# Reading an interface: a three-helix face on a VCBS repeat protein

The target is a VCBS repeat-containing protein from Rotaria, and the sequence used may be one domain of it. All structures and binding effects described here come from computation; none has been measured.

Target sequence: MFLTQTTYATGSYPRSVAVVDVNSDNKPDIIVANYISNTVSVLLNNGNGTFLNQTTYATGANPFSVAVVDVNSDNKPDIIVANHNSNTVGVLLRC

Starting binder, 80 residues: SQYYRRLLKDARMILNAAEQEPNRKKGLNLMLAAIQILKRIATEEDFKILDSWRDIYRDKGFDEQLREMRKFIKKKEAQQ

The starting design lays helices 1 and 2 across target strands and the loops beside them. On helix 1, the binder's Y3, R6 and L7 rest against the target's F64, with R6 also near the target's R15, a like charge. K9 and D10 form hydrogen bonds around the target's H84, N87 and S65. Further along, M13 meets N87 and T88, and I14 meets I80 and V89. On helix 2, N29 bonds to the backbone of the target's D70 and V71, L30 sits against V71, A33 lies on V69 and I80, and Q36 reaches A67 and the backbone of V68.

## Helix 3 and the V66 end of helix 2

Q: S52 is a small polar residue on the binder's helix 3, away from the target. What happens to predicted binding with S52I, which puts a larger, greasy side chain there?

A: With S52I, predicted binding is stronger, and the swap is carried forward. Neither S52 nor I52 has a steady contact with the target. The modelled changes are elsewhere: the binder's A17 now rests against the target's V89, and R40 gains a hydrogen bond to the backbone of V66. Those gains fit the result, but the contacts don't show how a swap at position 52 brings them about.

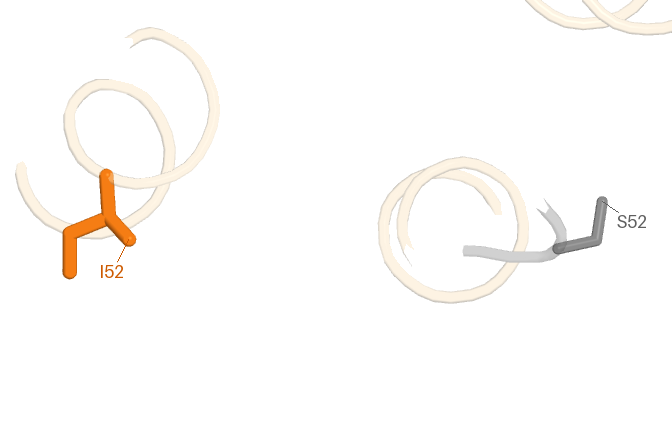
The S52I swap, with the old side chain in gray and the new one in orange and the old binder laid onto the new pose; no target residue is close enough to be drawn. In every panel, a dashed line is a polar contact in that particular model; the text follows the consensus of the predictions, so the two can differ.

Q: R40, on helix 2, is long and positively charged. What does R40F, which replaces it with a flat aromatic ring, do?

A: R40F makes predicted binding much weaker, so the current lead keeps R40. In the lead, R40 hydrogen-bonds to the target's S16 and to the backbone of V66. The variant has no reliable modelled pose, so F40's contacts can't be read. A likely reason is that phenylalanine's side chain cannot form the hydrogen bonds that arginine's does.

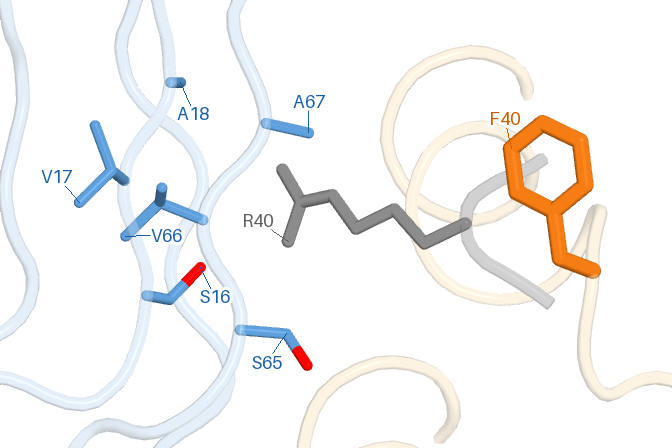
The R40F swap, with the variant laid onto the earlier design's pose, near target residues S16, V17, A18, S65, V66 and A67.

## The F64 patch and the V69–I80 patch

Q: Y3 sits near the start of helix 1. Y3L keeps a hydrophobic side chain but removes the aromatic ring. How does the variant compare with the current lead?

A: Predicted affinity decreases greatly with Y3L, and Y3 stays. In the lead, Y3 lies against the target's F64; for L3, the model settles on no dependable placement. The loss suggests that an aromatic partner suits F64 better than leucine does at this position.

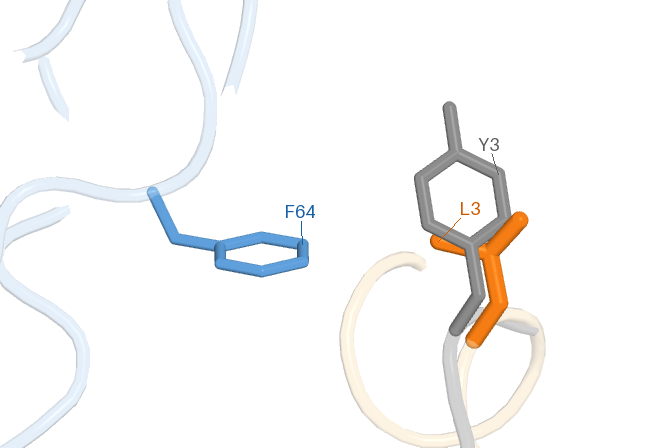
The Y3L swap, beside target residue F64.

Q: A33 is a small residue in the middle of helix 2. What follows from A33E, which is both larger and negatively charged?

A: The A33E variant is predicted to bind much more weakly, and the lead is unchanged. A33 touches the target's V69 and I80, two hydrophobic residues, while E33 comes without a trustworthy pose. Glutamate's charge and its size could each be at fault, and this swap alone cannot separate them.

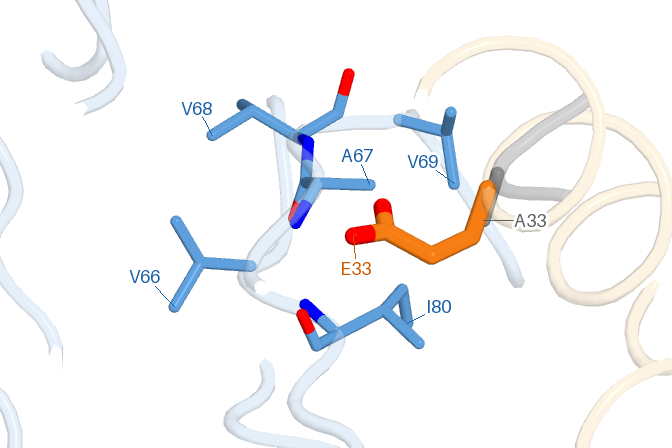
The A33E swap, with the variant laid onto the earlier design's pose, near target residues V66, A67, V68, V69 and I80.

Q: L7 lies one helical turn after Y3 on helix 1. L7Q trades a greasy side chain for a polar one of similar length. Does predicted binding change?

A: Yes: predicted binding is weaker with L7Q, though the drop is less severe than with Y3L, and L7 is retained. L7 rests against the target's F64. Q7 gives up that contact and hydrogen-bonds to the target's S65 instead. The new bond apparently does not repay the lost hydrophobic contact.

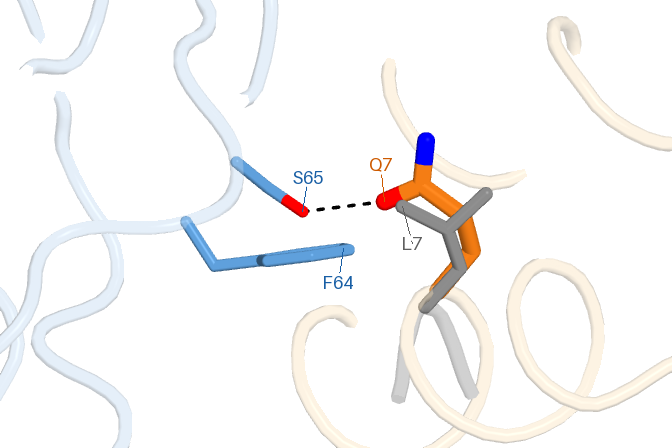
The L7Q swap, near target residues F64 and S65.

Q: A33V returns to the middle of helix 2 with a side chain that is uncharged and only modestly larger than alanine. What does it do?

A: Predicted affinity again falls steeply, so A33 remains. V33 still touches the target's V69 and I80, just as A33 does. What disappears is next door: the binder's Q36 loses its contact with A67 and its hydrogen bond to the backbone of V68. Since valine carries no charge, size is the likelier problem here, with the extra bulk perhaps disturbing the fit around it.

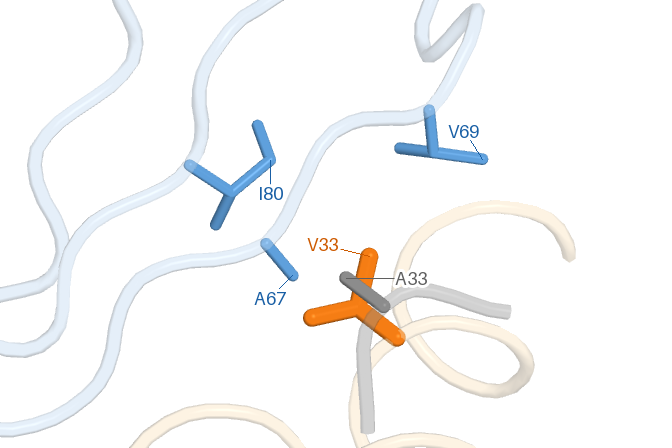
The A33V swap, near target residues A67, V69 and I80.

## The polar contacts around H84 and the D70–S73 loop

Q: This variant makes three swaps together, K9T + D10Q + R40T. The first two are on helix 1 and the third is on helix 2. Two charged residues become short and polar, and an acid becomes a neutral amide. What is the combined effect?

A: For K9T + D10Q + R40T, predicted binding is much weaker, and none of the three is kept. In the lead, K9 hydrogen-bonds to the target's N87 and to the backbone of H84, D10 bonds to S65 and H84, and R40 bonds to S16 and the backbone of V66. No new contact can be read with confidence. All three swaps remove a charge from a hydrogen-bonding residue, which may explain the loss, but the variant cannot say how much each contributes.

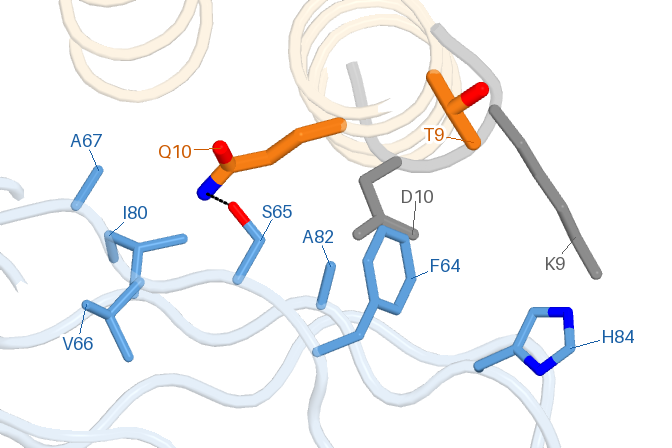
The K9T and D10Q swaps, near target residues F64, S65, V66, A67, I80, A82 and H84.

Q: N29 is a compact polar residue on helix 2, facing a target loop. What happens with N29Y, which brings in a large aromatic ring?

A: The predicted affinity of N29Y is far lower, so N29 stays in the lead. N29 hydrogen-bonds to the target's S73 and to the backbone of D70 and V71, while also resting against those last two. Y29 has no confident modelled position. Tyrosine is much bulkier than asparagine, so it may not fit where N29 makes this cluster of contacts.

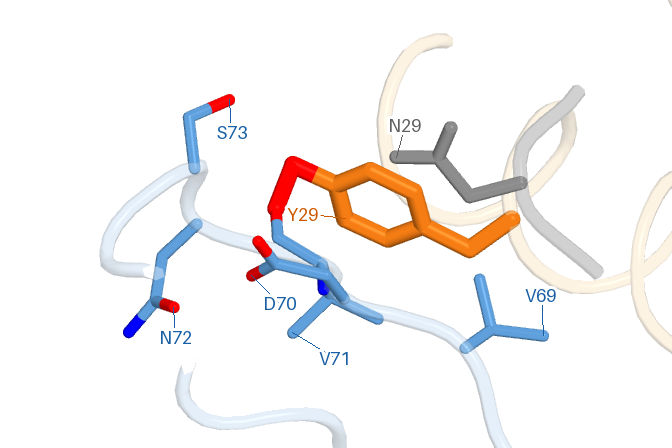
The N29Y swap, near target residues V69, D70, V71, N72 and S73.

## The middle of helix 2

Q: A33L places a still larger hydrophobic side chain at position 33. How does it compare with the lead's alanine?

A: A33L is also predicted to bind much more weakly, and A33 is kept. The alanine's contacts with the target's V69 and I80 have no readable replacement, because the variant lacks a reliable pose. Glutamate, valine and leucine differ in charge and polarity, yet all are larger than alanine and all cost a great deal, which points to limited room.

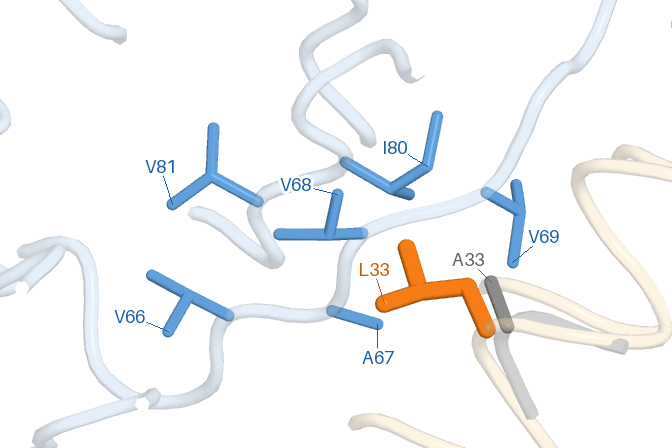
The A33L swap, with the variant laid onto the earlier design's pose, near target residues V66, A67, V68, V69, I80 and V81.

Q: L32 is the residue just before A33. L32Q makes it polar at about the same length. Does the model respond?

A: Hardly: with L32Q, predicted binding is essentially unchanged, and the lead keeps L32. Both L32 and Q32 make only marginal contact with the target's V69. With so little touching the target, a change of polarity here probably has little to act on.

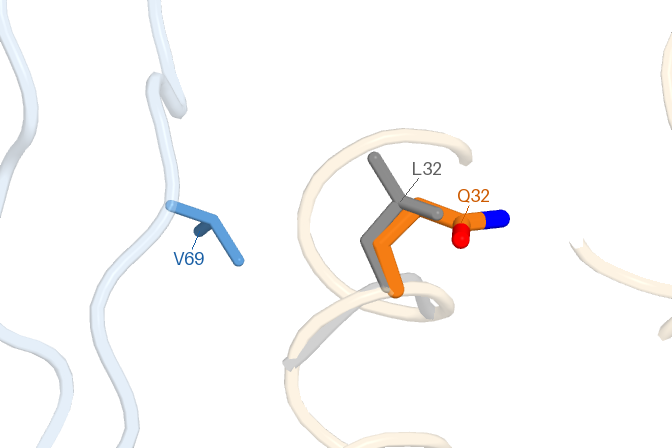
The L32Q swap, near target residue V69.

Q: L30 is on the same helix, one residue after N29. L30V stays hydrophobic but shortens the side chain. What is the effect?

A: Predicted binding becomes much weaker with L30V, and the swap is not adopted. L30 rests against the target's V71, whereas V30 has no pose firm enough to interpret. Because both residues are hydrophobic, the smaller reach of valine is a plausible reason.

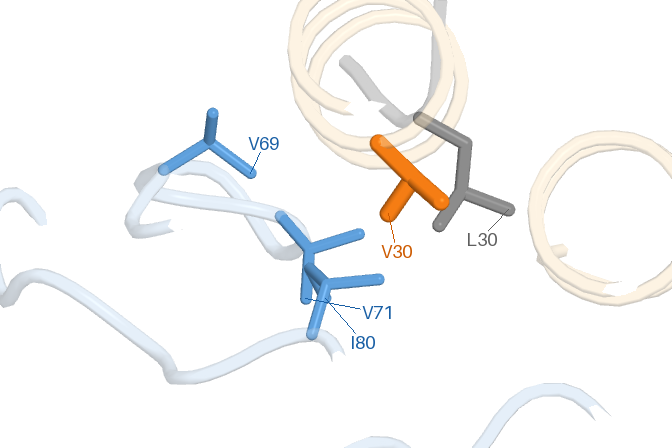
The L30V swap, with the variant laid onto the earlier design's pose, near target residues V69, V71 and I80.

## Along helix 1, and out to helix 4

Q: M13 is midway along helix 1. M13L exchanges one hydrophobic side chain for another, less flexible one. What changes?

A: M13L gives stronger predicted binding and joins the current lead. Yet M13 touches the target's N87 and T88, while L13 touches only N87. The contact list therefore shrinks as the prediction improves, and it does not explain the gain.

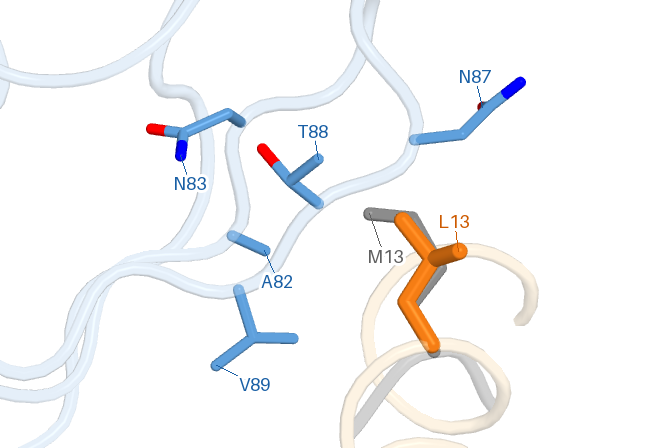
The M13L swap, near target residues A82, N83, N87, T88 and V89.

Q: K75 is on helix 4, away from the target. What does K75E, a full reversal of charge, do?

A: Predicted affinity stays about the same with K75E, and the lead keeps K75. Neither the lysine nor the glutamate has a steady contact with the target, which fits the flat result.

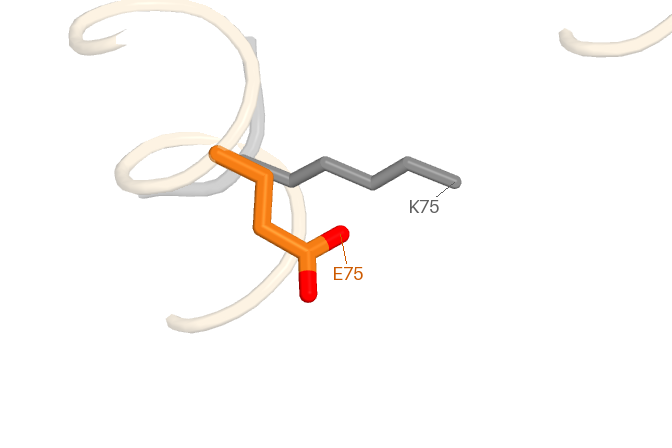
The K75E swap; no target residue is close enough to be drawn.

Q: N16 is on helix 1 without a steady target contact. N16K adds length and a positive charge. Is the position indifferent?

A: It is not: N16K makes predicted binding much weaker, and N16 stays. K16 makes no steady target contact either. Elsewhere, the binder's I14 gains a contact with the target's I80, but R40 loses its hydrogen bond to the backbone of V66. That lost bond may contribute, though the contacts don't show why a swap at position 16 would cause it.

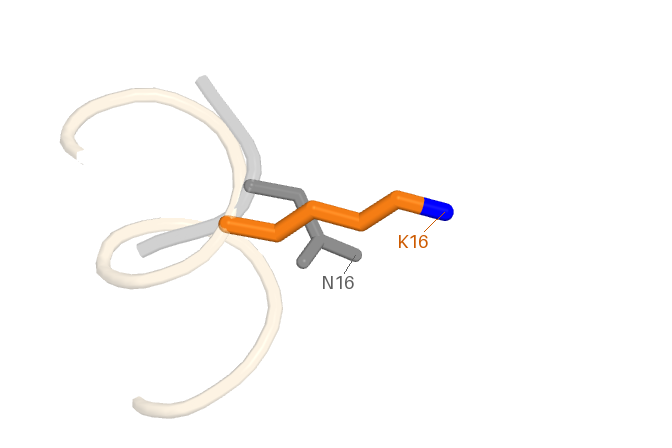
The N16K swap; no target residue is close enough to be drawn.

Q: R6I + N23D + K75E combines three swaps. R6, on helix 1, becomes hydrophobic; N23, in a loop, becomes acidic; and K75, on helix 4, has its charge reversed. What do they do together?

A: Together, R6I + N23D + K75E strengthen predicted binding, and all three are carried forward. I6 keeps R6's contacts with the target's F64 and H84 while removing a positive charge from near the target's R15, which may help. Positions 23 and 75 have no steady target contact before or after, and I14 gains a contact with I80. K75E alone left the prediction about level, but R6I and N23D were not separated, so neither can be given the credit.

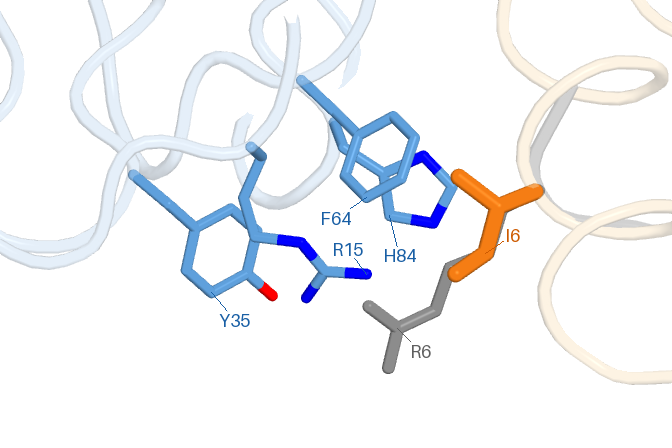
The R6I swap, near target residues R15, Y35, F64 and H84.

Q: D10N, on helix 1, keeps the size of the side chain almost exactly but removes its negative charge. What happens?

A: Predicted binding is weaker with D10N, so the lead keeps D10. The aspartate hydrogen-bonds to the target's S65, including its backbone, and to H84. N10 keeps a bond to S65 and its contact with A82, but loses the backbone bond and both its bond to and contact with H84. The acid's charge therefore seems to matter here.

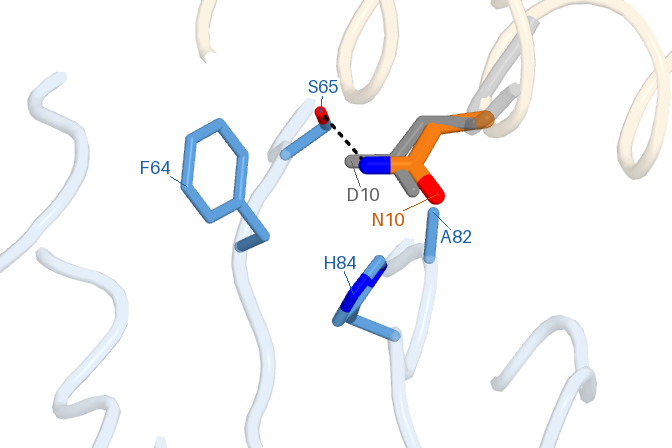
The D10N swap, near target residues F64, S65, A82 and H84.

The last lead is thus the best design overall: the start plus S52I, M13L, R6I, N23D and K75E. Its predicted binding is much stronger than the starting design's, with a confident modelled interface.

Final binder: SQYYRILLKDARLILNAAEQEPDRKKGLNLMLAAIQILKRIATEEDFKILDIWRDIYRDKGFDEQLREMRKFIKEKEAQQ

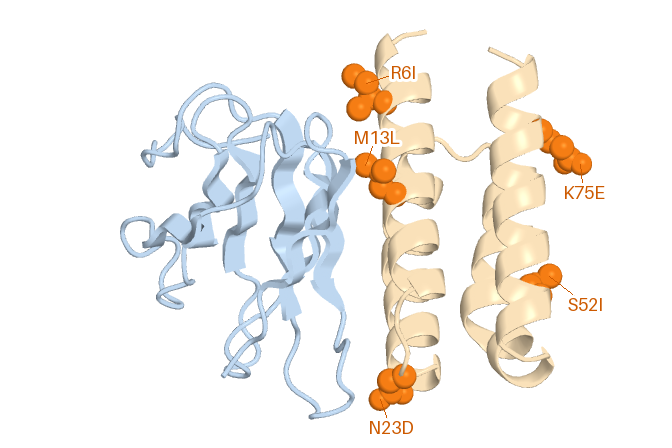
The whole final complex, with the target in pale blue, the binder in pale orange and the side chains that differ from the start as orange spheres.

## What this target wants from a binder

At the F64 patch, the predictions favor an aromatic residue at position 3 and a hydrophobic one at position 7. Isoleucine at position 6 belongs to the best design, but its own share of the gain is unproven.

Beside that patch, they favor an acid at position 10, facing S65 and H84; the neutral asparagine is weaker on its own. K9 bonds nearby, but it was changed only in company, so its importance is less certain.

On helix 2, they favor a compact asparagine at 29 for the D70–S73 loop, leucine rather than valine at 30 against V71, and arginine at 40 for S16 and the V66 backbone. Position 33, over V69 and I80, calls for alanine: every larger side chain tried there is much weaker, charged or not.

Leucine is preferred to methionine at 13, for reasons the contacts leave open. Distance from the target is no guarantee of neutrality: positions 32 and 75 barely respond to the swaps tried, while S52I helps and N16K hurts. The predictions advise against bulk at 33 or 29, lost hydrophobic contact at F64, and lost hydrogen-bonding side chains at 10 and 40.